# Reading the interface between a minibinder and ribosomal protein uS11

The target is uS11, a protein of the small ribosomal subunit. The site spans a set of its strands and the neighbouring loops and helices.

Target sequence: MAKPTKGKAPRRARRNISAGRAYVHASYNNTIVTITDLDGNSVAWSSGGTIGYKGSKKGTPYAAQLAAADAVKKAQQTFGMNIVDVIVRGSGSGREQAIRAIQASGIEVKSIMDDTPVPHNGCRPKKKFRA

The starting design is a helical minibinder of 79 residues: PILYDLVEKIQNASEDELMDYVKMFYDEYKKASPEERAAVEQYVDDMPDGDLVMLIIAPIEFGFPLENVENAVELFLNQ

A model of the two together, with the target as the first chain:
């Protein structure tokens, strides 16, 4: 059974993927930004670790800014991506900075959606301050 | 618990082994309760080098099928 890598996958084929999604996963110790096409296939990603931070520094706002900018730049430069929906999950400190970096990158942000799980009773009134 | 064992296997896998462990993790993670998922995610988040496993967890949490999770892992290996 020959294993053939025959057939011609272009080494630098730029699939023009003009629209996609930017997934921001902001944990306490890391921010990971993944850019996908509309079918969910990842086309670029970056994290605090890929930018050079280690340990909990990967979750800092500055690491998140750099990771988000790097991921979007890769998608823009390699695939011509120019419109994204942003989907955010997690409560890490880099969450907002990653979103801002995506917005500042020159890519059109069509929508921003928070996919973070919310506890059933998270909207309760504040009873502790009634005195 | 099988999920923590799979995290460690993924972290130490060769490229030939990796996708088998990813598939097993995907199947087990989808069966896990929300509480167990949160605990595993925290465990991975506390790791100094847990980026690969987080790159697996995140698409599962966003509801993607296995093939999209595998695609993310392939991208990680090529970066």
């Amino acid at each position: 059974m020959a294993k053939p890598t025959k057939g011609k996958a272009p080494r630098r084929a730029r699939r023009n993927i003009s629209a996609g999604r930017a997934y921001v996963h902001a944990s306490y110790n890391n921010t990971i930004v993944t850019i996908t096409d509309l079918d969910g296939n990842s086309v670029a990603w970056s994290s605090g670790g890929t930018i050079g931070y280690k340990g909990s520094k990967k979750g800092t706002p500055y690491a998140a800014q750099l990771a988000a900018a790097d991921a979007v730049k890769k998608a823009q430069q390699t695939f011509g991506m120019n419109i994204v929906d942003v989907i955010v999950r997690g409560s890490g400190s880099g969450r907002e900075q990653a979103i801002r970096a995506i917005q500042a990158s020159g890519i059109e942000v069509k929508s921003i959606m928070d996919d973070t799980p919310v506890p059933h009773n998270g909207c309760r009134p504040k009873k502790k301050f009634r005195a | 618990p099988i999920l923590y064992d799979l995290v460690e296997k993924i972290q130490n896998a060769s490229e030939d082994e990796l996708m088998d462990y990813v598939k097993m993790f995907y199947d087990e993670y989808k069966k896990a309760s929300p509480e167990e998922r949160a605990a595993v995610e925290q465990y991975v988040d506390d790791m100094p080098d847990g980026d690969l496993v987080m790159l697996i967890i995140a698409p599962i949490e966003f509801g993607f099928p296995l093939e999209n999770v595998e695609n993310a892992v392939e991208l990680f290996l090529n970066q």

All structures and binding outcomes here are computed predictions, and none comes from an experiment. Each candidate carries mutations in the binder and is compared with the template, the best design so far.

## The polar patch and the central strands

What does D45T+L55M do to the starting design? Predicted binding is about the same, so neither mutation is kept. In helix 3, D45 hydrogen-bonds to target S27 and the backbone of Y28 and N29. Threonine loses these bonds, but binder E41 and Q42 form new ones to this polar patch, which may compensate. In helix 4, M55 rests on target W45 as leucine does.

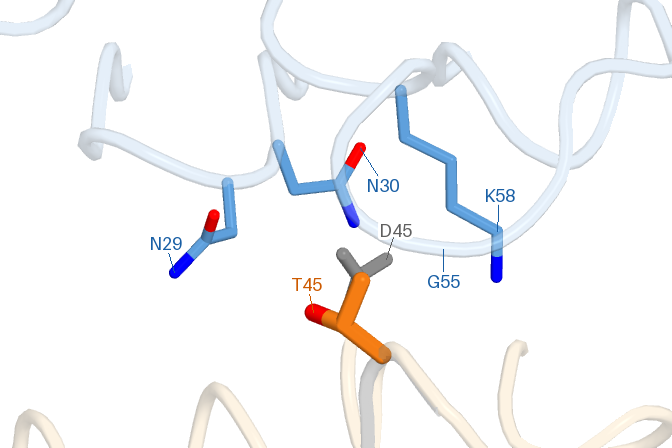
D45T near target N29, N30 and K58, with the old side chain overlaid in gray, the new one in orange and the target's residues in blue. The close-ups each come from a single predicted structure, whose polar contacts are dashed; some don't hold up in repeat predictions, and the text doesn't count them.

How does P59M+N68Q fare? It is predicted to bind far more tightly and becomes the template. In helix 5, Q68 trades hydrogen bonds to target G40 and N41 for one to the D39 backbone. In helix 4, M59 only grazes target S42, where proline has no steady contact. Binder L55, F62 and F64 all gain packing, which suggests a better overall seating.

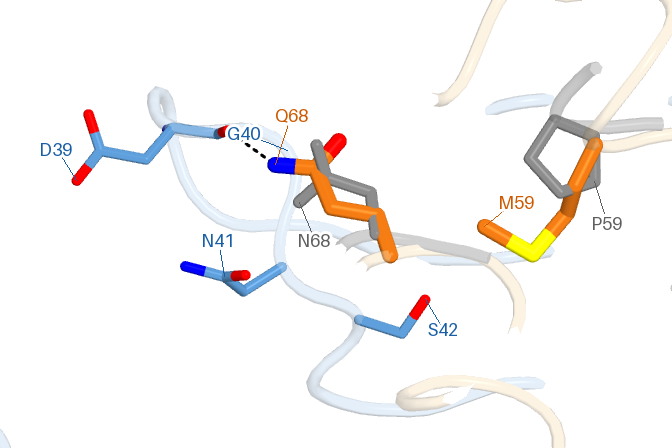
P59M and N68Q beside the target loop from D39 to S42.

What follows from A58S, in helix 4? The modelled interface improves, and serine is carried forward. Both side chains lie against target H25. A small polar group may suit a histidine neighbour, but the contacts show no change that explains the gain.

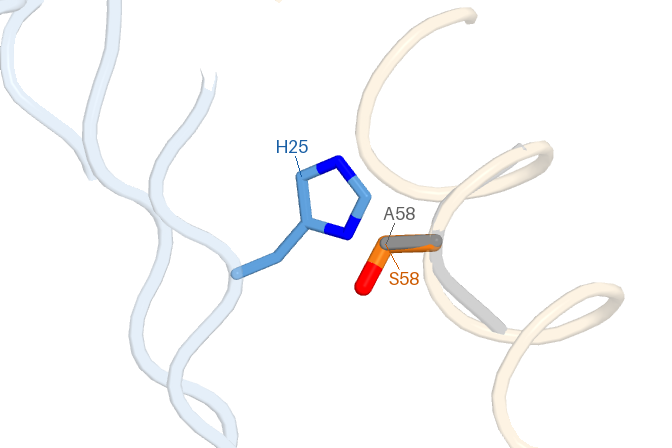
A58S next to target H25.

How does D45V+A72R compare? It is predicted to bind far worse and is dropped. In helix 5, R72 gains a hydrogen bond to target S42, which alanine only brushes. Valine cannot make the aspartate's bonds to target S27, Y28 and N29, and binder D46 also lets go of N29. These losses are the likelier cause.

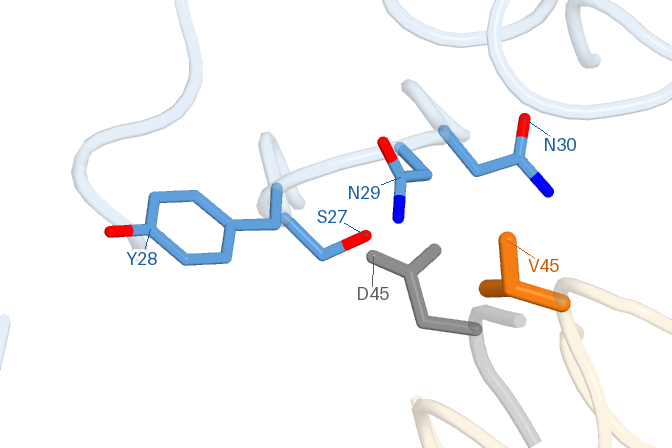
D45V facing target residues S27 to N30.

## The aromatic contacts and the flanking loops

What is the effect of F62Y+N71D? The modelled interface deteriorates, and the template stands. In helix 4, Y62 keeps the phenylalanine's packing and adds hydrogen bonds to the backbone of target V24, I87 and R89. In helix 5, D71 loses the asparagine's bond to the target S42 backbone. Either that loss or the cost of burying a hydroxyl could be responsible.

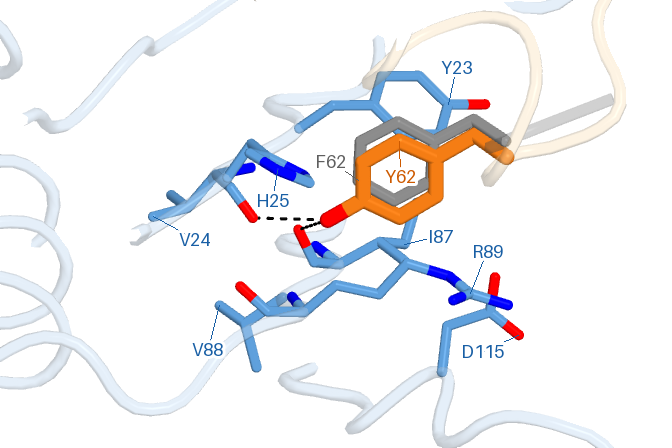
F62Y among target Y23, V24, I87, V88, R89 and D115.

Where does L66K+N71Q lead? This candidate is predicted to bind better and becomes the template. The longer Q71 keeps the bond to the target S42 backbone and adds packing against N41 and S42. Binder position 66, also in helix 5, has no lasting target contact before or after, although an indirect contribution is possible.

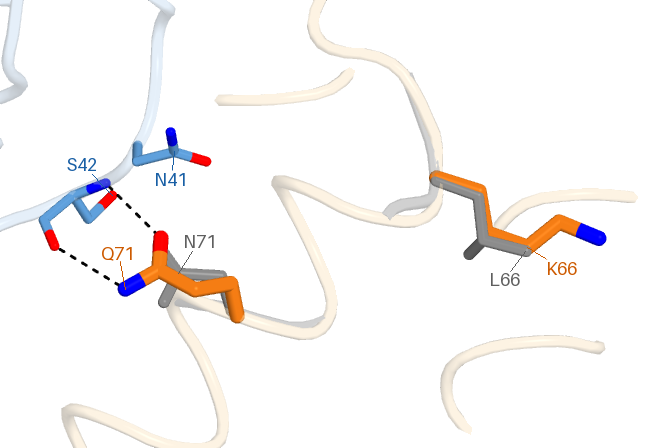
L66K and N71Q, shown with target N41 and S42.

What happens with D45I+F76P? Predicted binding is far weaker, and the pair is discarded. Isoleucine touches target N29 but loses the aspartate's hydrogen bonds. Proline gives up the phenylalanine's contact with target W45 and may also distort helix 5.

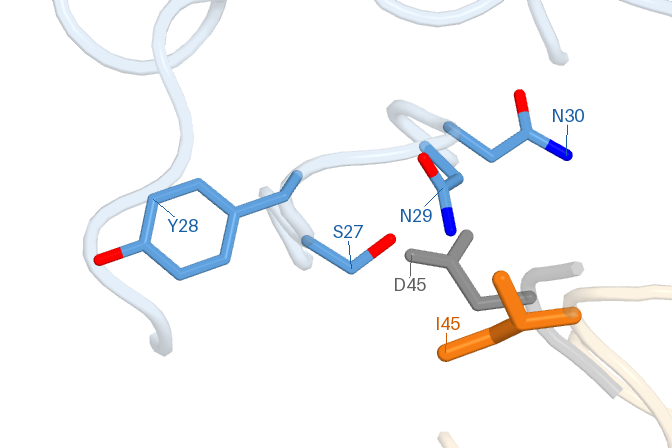
D45I beside target S27, Y28, N29 and N30.

How does the interface respond to F62L+Q71N? It deteriorates sharply in the model, so the template stays. F62 spreads across target Y23, V24, I87, V88, R89 and D115, whereas leucine reaches only Y23 and D115. N71 retains its bond to the target S42 backbone but loses packing. The missing ring looks like the larger cost.

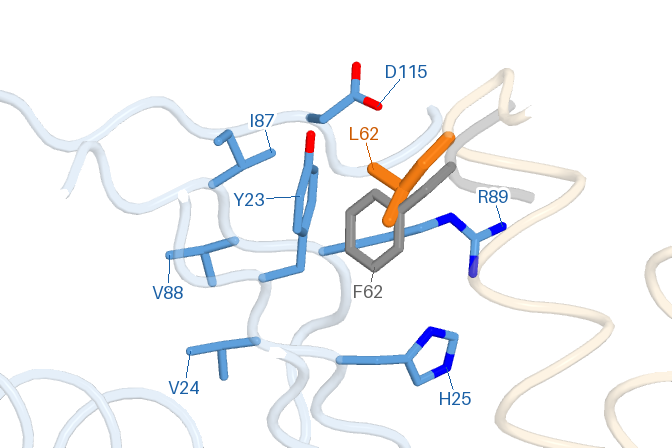
F62L with target Y23, I87, R89, D115 and their neighbours.

What does D45A do on its own? The candidate is predicted to bind far more weakly and is set aside. Alanine still touches target N29, and its backbone bonds to target K58, but the hydrogen bonds to S27, Y28 and N29 disappear. With no second mutation involved, this points to the carboxylate as an anchor.

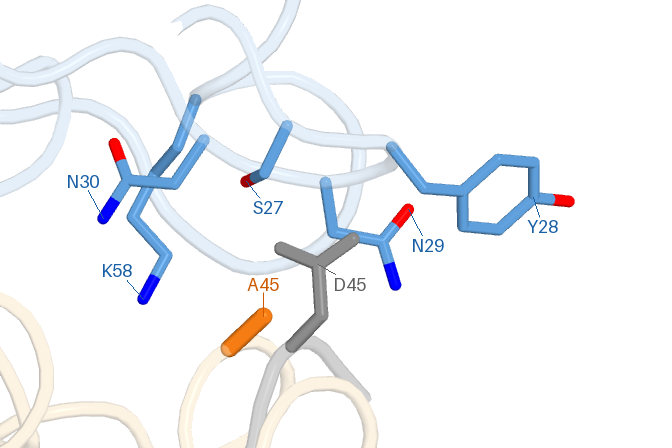
D45A near target S27, Y28, N29 and K58.

## Along helices 4 and 5 of the binder

What comes of Q68N+Q71N? Predicted binding is essentially unchanged, and the template keeps its glutamines. N68 bonds to target G40 and N41 in place of D39, while N71 still holds the target S42 backbone. This tolerance suggests that F62L drives the loss in F62L+Q71N, and that L66K may matter in L66K+N71Q.

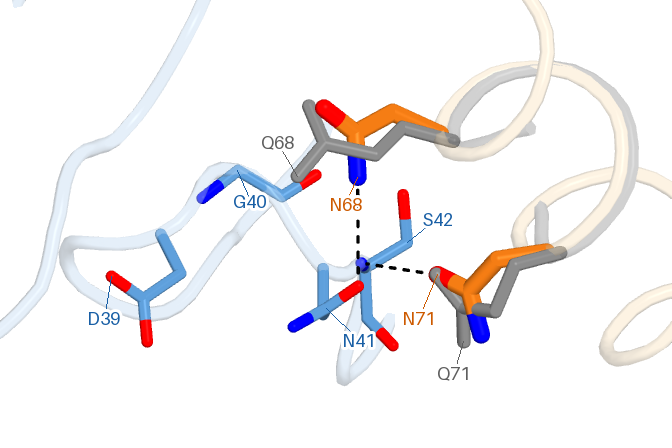
Q68N and Q71N along target D39, G40, N41 and S42.

How does L55I+L75M turn out? It is predicted to bind much worse, so both leucines remain. I55 keeps target I32 and W45 but loses T34, and binder D51 no longer packs against target S47. Like leucine, M75 covers target S42, V43 and A44. Side-chain shape may matter here, though these modest changes do not fully explain so large a drop.

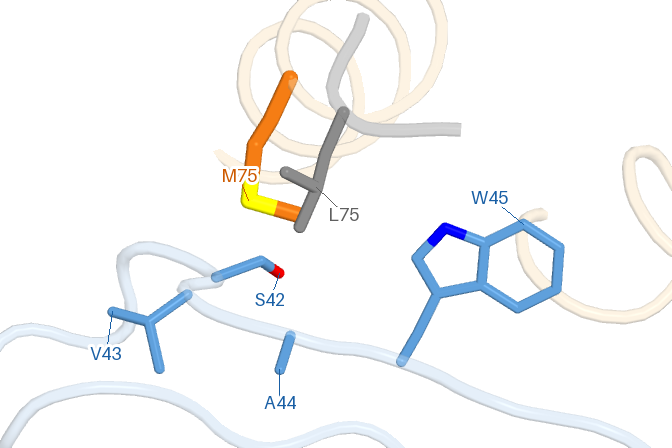
L75M against target residues S42 to W45.

What does Q68N do alone? The modelled interface holds level, and Q68 stays. The hydrogen bonding again moves from target D39 to G40 and N41, so either amide seems to serve. In hindsight, P59M is the likelier source of the gain from P59M+N68Q.

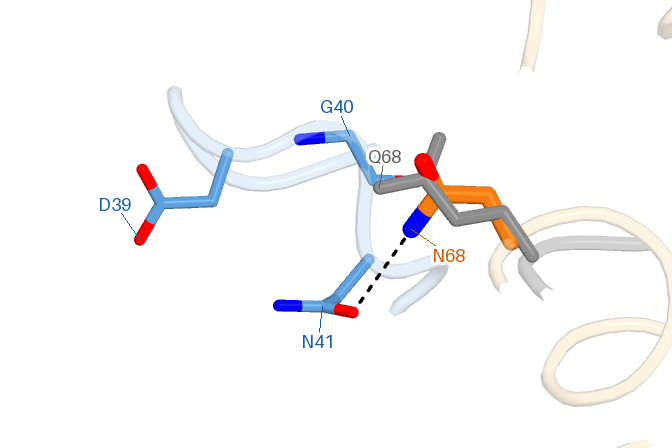
Q68N beside target D39, G40 and N41.

What is the result of E61D, in helix 4? It is predicted to bind about equally well and is not adopted. The shorter acid loses the salt bridge to target R89 but still leans on that residue and bonds to it through the binder backbone. The salt bridge therefore appears replaceable.

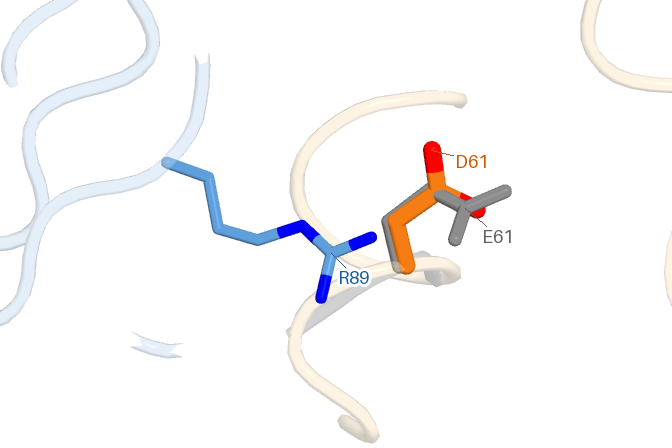
E61D next to target R89.

How does F64L+Q79W, at two loop positions, perform? The modelled interface deteriorates greatly, and neither mutation is kept. F64 lies against target Y23, T36 and G40, while leucine retains only Y23. W79 loses the glutamine's hydrogen bond to target K74 and finds no stable partner. Either loss could contribute.

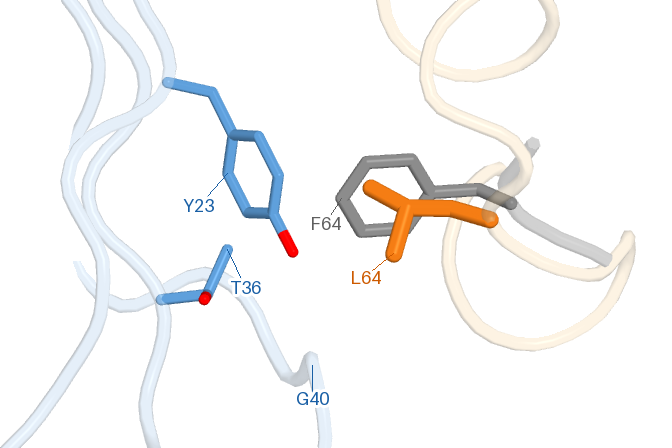
F64L with target Y23, T36 and G40.

What about A72M+Q79V? It is predicted to bind more weakly, leaving the template in place. M72 settles against target T34, S42 and W45, where alanine makes little contact, but V79 cannot hydrogen-bond to target K74. The lost bond may outweigh the packing, or the methionine may crowd the interface.

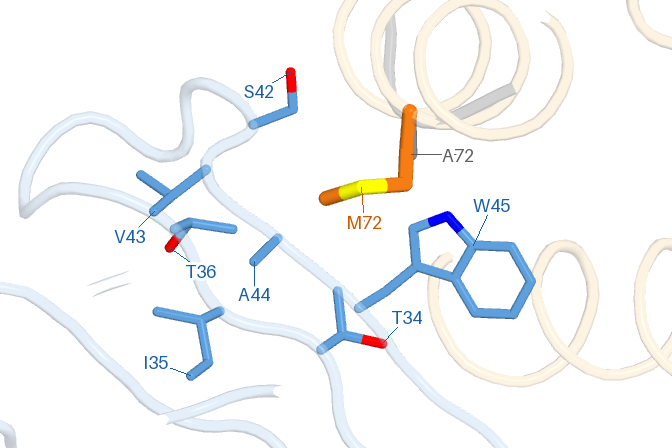
A72M among target T34, S42, W45 and nearby residues.

## The binder's aspartates and their partners

What does D51F+S58T bring? Predicted binding is far worse, and the pair is dropped. In helix 4, D51 forms a salt bridge with target K58 and hydrogen-bonds to N30, S47 and the G49 backbone. Phenylalanine replaces all this with packing against target G49 and T50, probably a poor exchange. T58 stays against target H25, while binder L55 loses target I32.

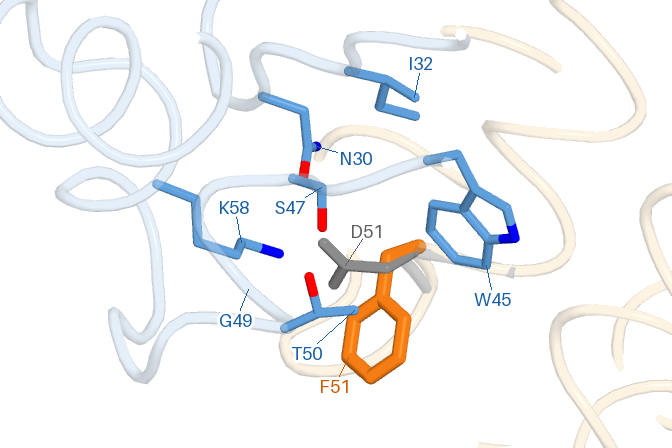
D51F with target N30, S47, G49, T50 and K58.

How does D51K+L55E compare with the template? It is predicted to bind worse and is not retained. Lysine loses the aspartate's polar network and only skims the surface. E55 gains a hydrogen bond to target T34 but loses I32, and it brings a charge to a largely nonpolar patch. Both mutations plausibly carry a cost.

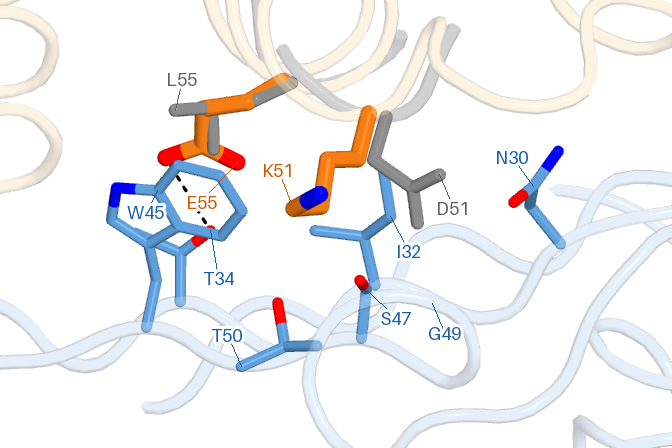
D51K and L55E near target I32, T34, W45 and S47.

What happens with D46N+S58T? The modelled interface deteriorates, and the template stands. In helix 3, N46 preserves the hydrogen bond to target N29, and T58 adds one to target H25. However, binder L55 loses target I32 and binder F62 loses target V24. The I32 contact vanishes in both candidates containing T58, hinting that its extra methyl group disturbs nearby packing, though S58T is never tested alone.

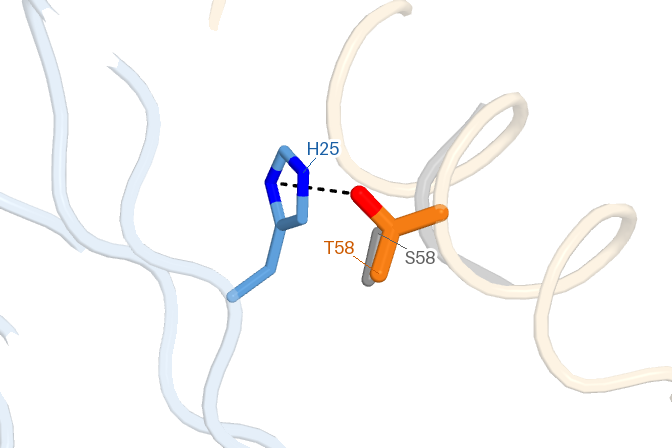
S58T beside target H25.

What is the effect of D45Q? It is predicted to bind far more weakly, so the aspartate stays. Glutamine still bonds to the backbone of target Y28 and N29, but the bond to target S27 is gone, as is the one from the binder backbone to N29. Polarity alone seems insufficient, and length or charge probably matters too.

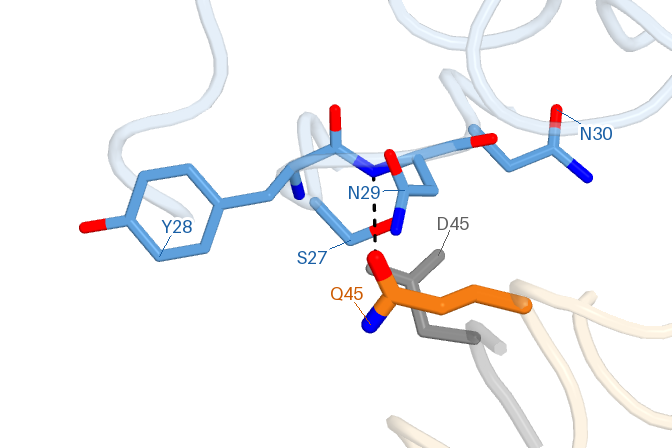
D45Q facing target S27, Y28, N29 and N30.

## The interface as a whole

The best design carries A58S+P59M+L66K+N68Q+N71Q and is predicted to bind far better than the starting design, with a confidently modelled interface.

Its sequence: PILYDLVEKIQNASEDELMDYVKMFYDEYKKASPEERAAVEQYVDDMPDGDLVMLIISMIEFGFPKEQVEQAVELFLNQ

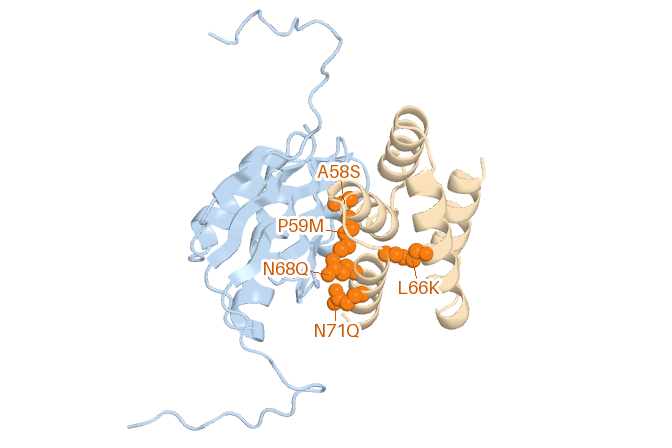
The final complex, with the target in pale blue, the binder in pale orange and the side chains that differ from the start as orange spheres.

The predictions favor short acidic side chains at binder positions 45 and 51, the first facing target S27, Y28 and N29 and the second facing N30, S47 and K58. Beside these anchors they favor nonpolar packing: leucines at 55 and 75, phenylalanines at 62 and 64 around target Y23, and phenylalanine at 76 against target W45. They also prefer serine at binder position 58 and support keeping M59, K66 and Q79. Of these preferences, only D45 and S58 rest on single mutations.

Either asparagine or glutamine serves at binder positions 68 and 71, and either acid at 61. The predictions argue against alanine, branched hydrocarbons or glutamine at 45, although threonine is tolerated alongside L55M. They also disfavor candidates that replace the acid at 51, shrink the aromatic side chains or put proline in helix 5. Against this target, a new contact seldom appears to repay the loss of a well-placed polar network.